# Reading the interface of a minibinder and an MPN domain protein

The binder covers a largely helical surface on an MPN domain-containing protein from Pseudomonadota. Two stretches of the target contribute methionine, leucine and alanine side chains, with charged residues close by.

Target sequence: MDVCRAIGLDKVRRGSDMDESVNGHRRRLRQRFCERGFDGFHDYEVMELLLTYAIPRVDVKPIAKRLLDRFGTLAGVFDANITELSQLQGVGEKAAVFLTLIRQVEVRYLASELPGKNVYDRPEKVKAHLRMVVQGRGMECFGAVFTDQQHRHLATQIMFEGTVDRTAVYPRNLMKRALELDAKGLILFHNHPGGTPYASAEDIELTRRMADACAALEIKILDHFLVAGTEVLSFKENGWY

Starting binder sequence: SDAEELFDLLPRYVGDRRLSAEALFRFVYGVFGAEFEAMSDEELEEEVERMRREFARRGHDTSILVAEVRRRARAR

Backbone model:
């Protein structure tokens, strides 16, 4: 840190050599991005460029590396809450807010792509959408994506949050909503905030009961997704259904 | 009640078609089966009779529903 700059005593010195070196590096990162996007960037360099917009005038490389070391991946950093982020050396409240808003912008962007779209043609986008819908929720939640006969998105709704008896409560409310929307297909989803990557026997039984009820009305259960941390697991692909 | 609301919505969805006796059973058991399994025999009998009346009033064949729900309750 250049103390003389802070108090103005170095008027004959140009800006600190640290400031010029930092500014030059930041300029080169921006230039690389403008030329080829993130093509050729290491993940810590992606984080560096982002942090230059939240943390002025310091070398952000050590901070970028600490974030990736602590949270493992870029996705892990963006999924972290403000409290967790703010505890890292060099990450203040403003930087933590900036990092969390990246994921929130992505959620808004992905949500704008679902209305009127065929959900069957883009399973990766549906998985990303569901991950974002449940992001930051500290309790289990359960919901559904409702579709028409052509598998186009009608609505996404969280039906429950918190610990509930799924076999006694969900089927009535879920079926009522499906009938209100004139839905012809459902994609069920729920999350495990602790990251457990397998379905409970209760979840499997709920899916089976809903499939039976829906089949009687020619409504299809298209899949059931479990969001476990950053993973989104298909019941159909795992044979749980 | 939630059950009555669901019954009121069903005609909008199926129109004038009647569910087969098997389809009606699978619909009702899919939606209410966990509640049936938790009920006492007395509660279950009351609820099954209530549903029989509501569905029969709407023209559905309830014969399989009544028999199968009671058979499954006795099997527990």

All structures and binding effects here are computed from modelled interfaces, and none is measured. The binder has 76 residues, so every higher residue number below belongs to the target.

Initially, the binder's first helix lays L6 and L9 along the target between M175 and E180. Its second helix places F27 against M175, A213 and L217, and V31 against R172 and M175. Each variant is compared with the parent sequence, the best design up to that point.

## The second helix and the flanking charges

What happens with F to L at position 27 and G to R at position 33?

Result: Predicted affinity is about the same, and the parent sequence stays. L27 reaches the same three target residues as the larger ring. R33 forms a salt bridge with E205 but lies near the positive R209, so attraction and repulsion may offset each other.

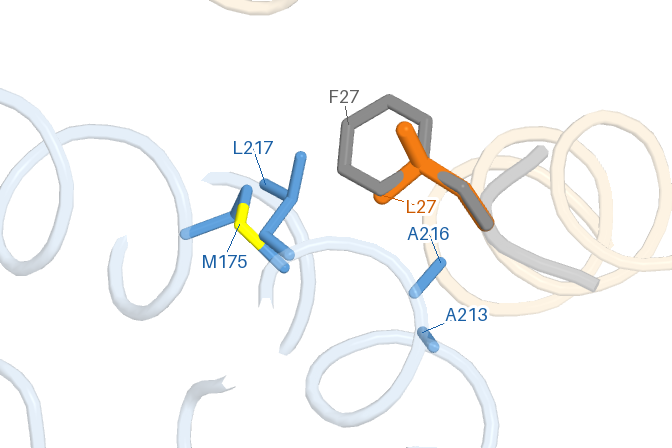
F to L at position 27, with the old side chain gray, the new one orange, and target residues M175, A213, A216 and L217 blue. Here and below, any dashes link polar atoms that lie close in one sampled model; some don't hold up in repeat predictions, and the text doesn't count them.

How does the binder fare with A to D at position 23 and R to L at position 26?

Result: The pair is expected to enhance affinity and is carried forward. D23 keeps the contact with A216, while L26 rests against D212, which arginine only grazed. Y13, in a binder loop, adds packing against A183 and K184. Closer packing may explain the gain, but neither swap is tested alone.

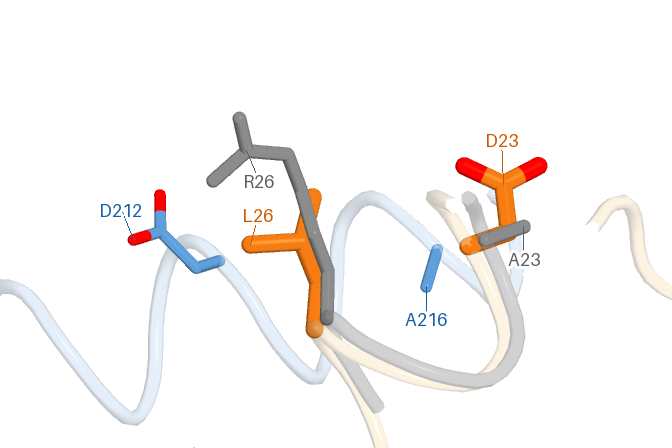
A to D at position 23 and R to L at position 26, beside target D212 and A216.

What follows from E to A at position 5, L to I at position 10 and E to K at position 37?

Result: Computed affinity hardly moves, and the swaps are not kept. The salt bridges from E5 to K176 and from E37 to R209 disappear, and loop residue 10 loosens its contact with L217. Exposed ion pairs compete with water, which may make these two dispensable.

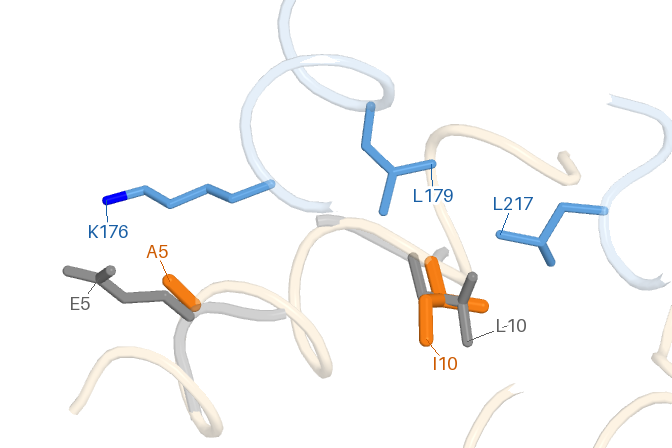
E to A at position 5 and L to I at position 10, with target K176, L179 and L217.

## Around target M175 and A213

What is the effect of L to I at position 9 with F to Y at position 27?

Result: This variant is computed to be strongly unfavorable and is dropped. In the parent sequence, L9 touches K176, L179 and E180, and F27 touches M175 and L217. The variant cannot be placed reliably, so its contacts are unknown. A hydroxyl among nonpolar side chains could be costly, as could isoleucine's branching in a helix.

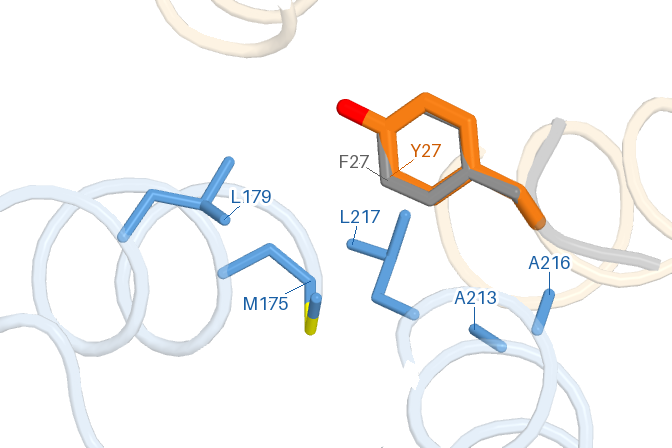
F to Y at position 27, among target M175, L179, A213 and L217.

What does V to Y at position 31 do alone?

Result: It is expected to reduce affinity greatly, so valine stays. V31 sits against R172 and M175, whereas tyrosine yields no dependable model of the complex. The ring is probably too large for this space.

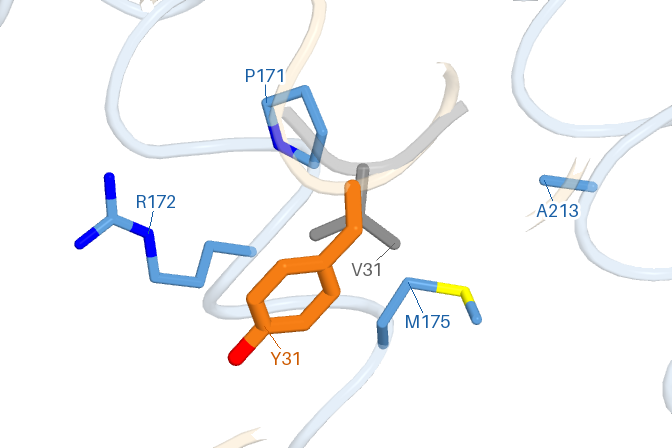
V to Y at position 31, near target P171, R172, M175 and A213.

How about L to E at position 6, L to V at position 9 and V to I at position 31?

Result: A large loss of affinity is predicted, and the parent sequence stands. The original side chains together cover R172, M175, K176, L179 and E180, and the variant's placement is uncertain. Adding a charge beside M175 while reshaping two other nonpolar contacts may disrupt that packing.

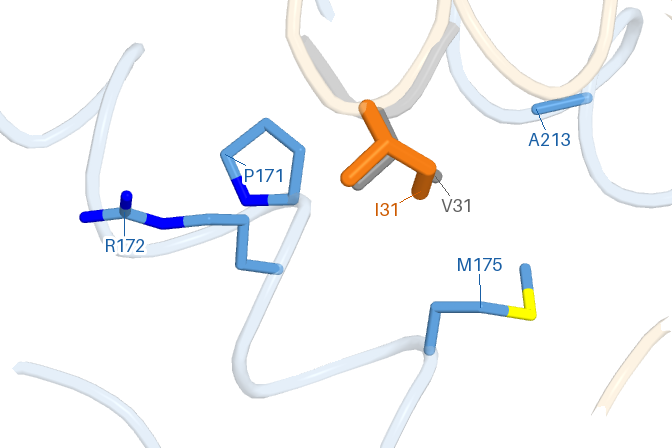
V to I at position 31, with target P171, R172, M175 and A213.

## Facing target R209 and its neighbors

What comes of L to K at position 26, G to I at position 30 and G to Q at position 33?

Result: The combination is computed to be highly unfavorable and is set aside. In the parent sequence, L26 meets D212, both glycines skim R209, and G30 also lies near P171, M210 and A213. No trustworthy arrangement emerges for the variant. Glycine lets helices approach closely, so isoleucine at position 30 might hold them apart.

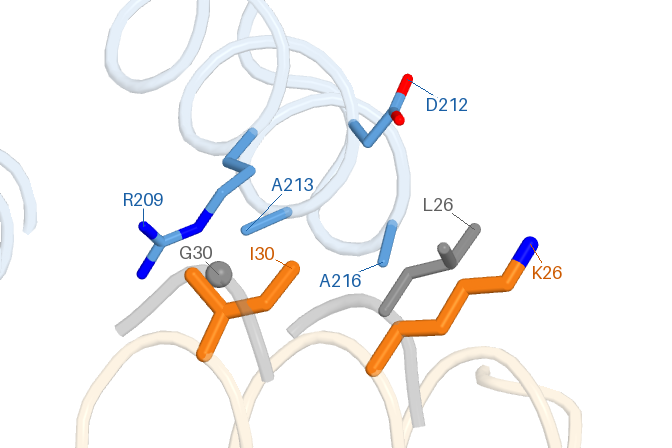
G to I at position 30 and L to K at position 26, opposite target R209, D212, A213 and A216.

How does the target receive A to Y at position 34?

Result: This swap is expected to enhance affinity and joins the parent sequence. Alanine touches only T167. Tyrosine also reaches L206 and R209 and forms a hydrogen bond to the L206 backbone. These additions apparently outweigh the packing that Y13 loses elsewhere.

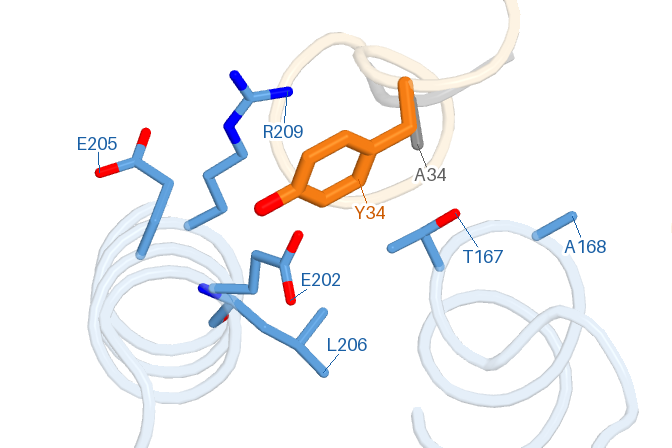
A to Y at position 34, surrounded by target T167, E205, L206 and R209.

What about F to W at position 32 and E to F at position 35?

Result: The pair is computed to be unfavorable and is not retained. W32 lacks the contact that F32 makes with R172. F35 still touches A168 but cannot replace glutamate's salt bridge to R172, so this arginine loses both partners, a plausible source of the cost.

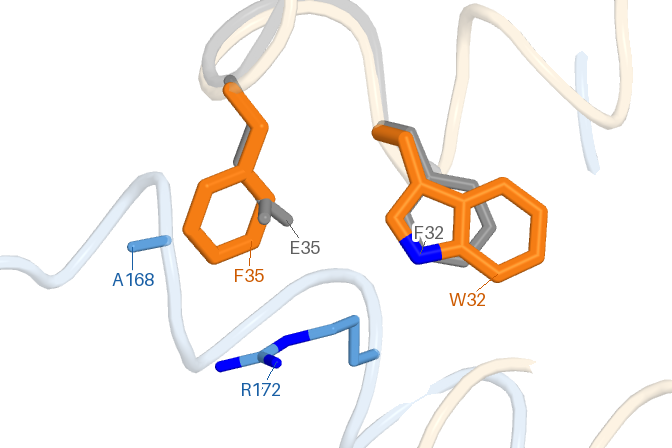
F to W at position 32 and E to F at position 35, beside target A168 and R172.

## The edge near target A216

Where do D to L at position 23, F to L at position 27 and E to A at position 37 lead?

Result: They are expected to reduce affinity sharply and are discarded. The original residues contact A216, the M175 and L217 pair, and R209, respectively, but the variant has no reliable placement. L27 and the loss of the E37 salt bridge were each tolerated in earlier variants, so L23 or the combination may be responsible.

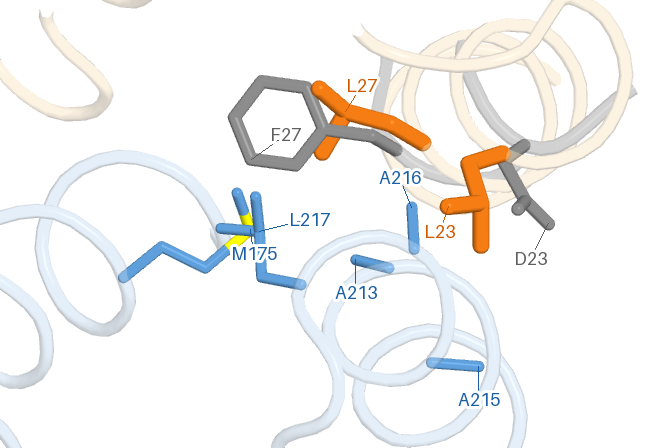
D to L at position 23 and F to L at position 27, with target M175, A213, A216 and L217.

What happens with R to P at position 18, L to R at position 26 and F to L at position 55?

Result: The set is computed to be favorable, and all three swaps carry forward. R26 trades leucine's packing against D212 for glancing contacts with D212, A213, A215 and A216. Position 18, in a loop, and position 55, in the third helix, have no stable target contact before or after. The contacts do not explain this gain.

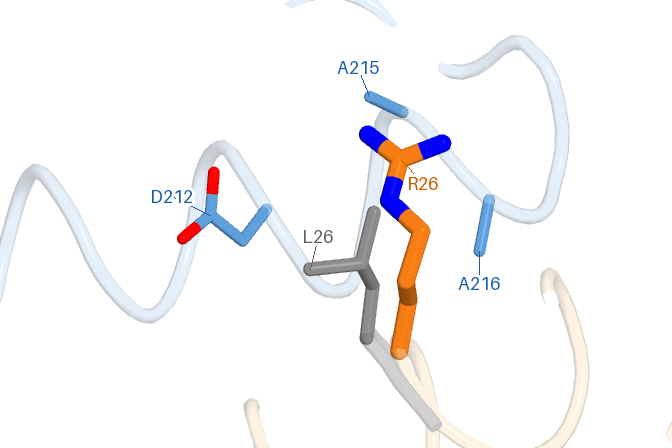
L to R at position 26, near target D212, A215 and A216.

## Across both contacting helices

How do L to S at position 9 and G to Q at position 33 compare with the parent sequence?

Result: Predicted affinity falls steeply, and neither is kept. S9 retains L179 but loses K176 and E180. Q33 lies against R209, while Y34 loses its hold on L206 and E37 its salt bridge. Either reduced coverage by the first helix or disturbance around R209 could account for the drop.

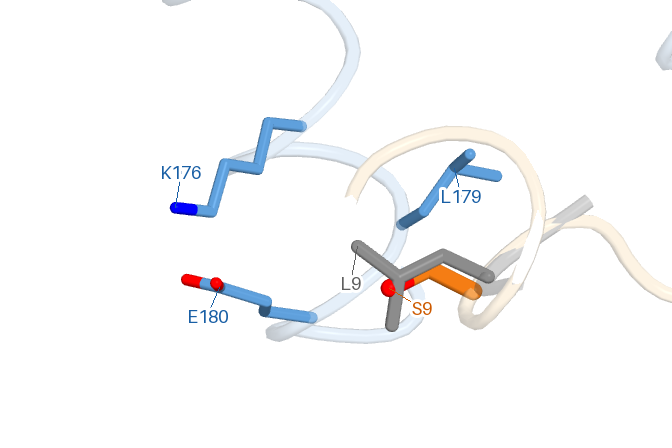
L to S at position 9, facing target K176, L179 and E180.

What follows from G to Q at position 30 and E to Y at position 37?

Result: The variant is computed to be very unfavorable and is left behind. It replaces a glycine close to R209, M210 and A213 and removes the charge that pairs with R209. Its contacts cannot be assigned reliably. Since position 37 accepted lysine earlier, crowding at position 30 seems the likelier cause.

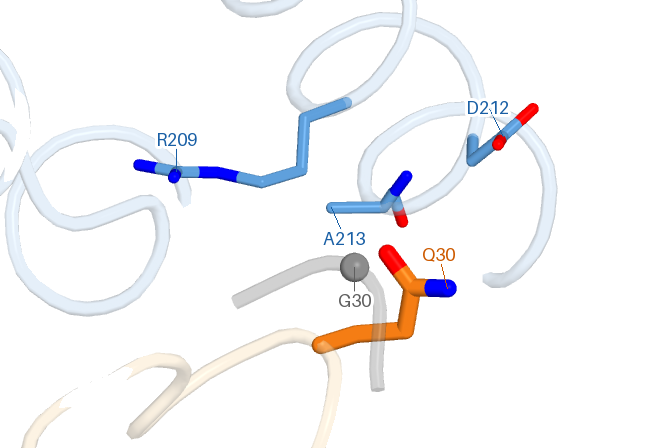
G to Q at position 30, opposite target R209, D212 and A213.

What does L to D at position 6 do by itself?

Result: The swap is expected to reduce affinity, so leucine remains. L6 nestles against M175 and K176, while aspartate only brushes R172 and K176. Despite the positive charges nearby, this site seems to prefer a nonpolar side chain that reaches the methionine.

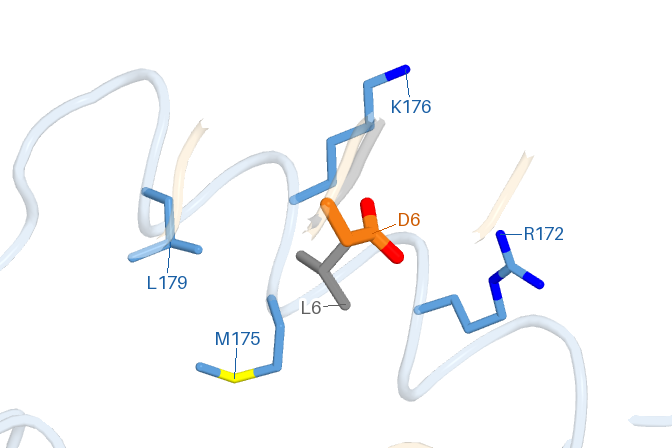
L to D at position 6, with target R172, M175, K176 and L179.

How does the binder respond to L to W at position 9 and G to S at position 30?

Result: The pair is computed to be roughly neutral, leaving the parent sequence in place. W9 keeps L179 and E180 but gives up K176. S30 fits against R209, D212 and A213, suggesting room for a small side chain.

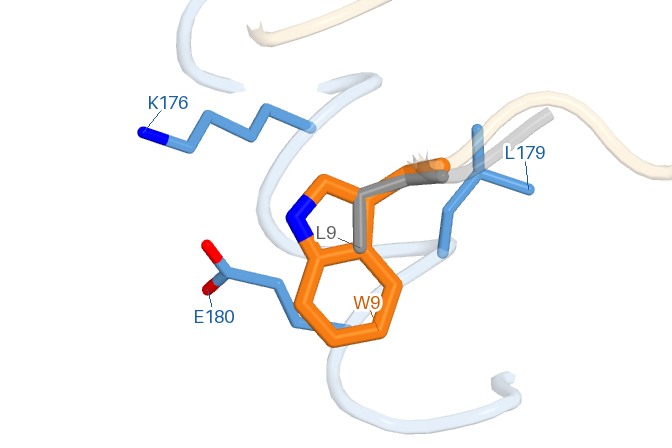
L to W at position 9, beside target K176, L179 and E180.

What is the effect of D to W at position 23 with F to M at position 27?

Result: The swaps are expected to reduce affinity substantially and are rejected. W23 makes only faint contact with A216, and M27 keeps L217 but loses M175. The binder shifts, and its loop residues L10 and L19 leave L217. Either swap could have unsettled this nonpolar patch.

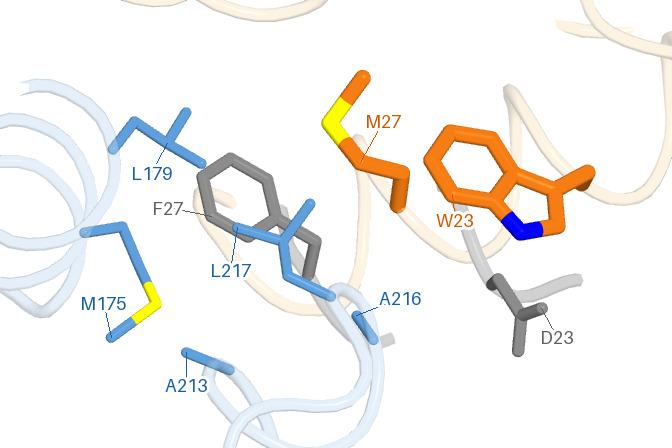
D to W at position 23 and F to M at position 27, among target M175, L179, A216 and L217.

## The whole interface

The best design overall has this sequence: SDAEELFDLLPRYVGDRPLSAEDLFRFVYGVFGYEFEAMSDEELEEEVERMRRELARRGHDTSILVAEVRRRARAR

It differs from the start by R to P at position 18, A to D at position 23, A to Y at position 34 and F to L at position 55. Its interface is modelled with confidence, and its predicted binding is far better than that of the start.

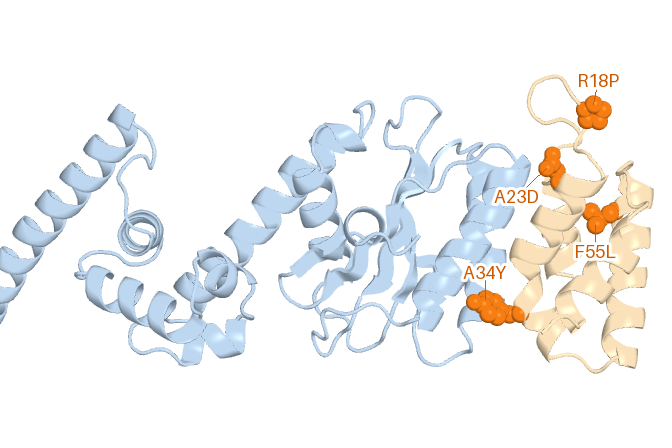
The final complex, with the target pale blue, the binder pale orange and side chains that differ from the start as orange spheres.

The predictions favor a nonpolar center, with binder L6, L9, F27 and V31 covering target M175, L179 and L217, supported by loop residues L10, V14 and L19. Single swaps support leucine over aspartate at position 6, valine over tyrosine at position 31, and tyrosine over alanine at position 34, where it reaches the backbone of target L206.

Combined swaps give less certain guidance. They favor a large nonpolar residue such as leucine or tryptophan at position 9, phenylalanine or possibly leucine at position 27, glycine or serine at position 30, and F32 with E35 beside target R172. The salt bridges from E5 and E37 appear less important. The models argue against bulk at positions 30 and 31, polar replacements for L6 and L9, and, more tentatively, large nonpolar residues at position 23.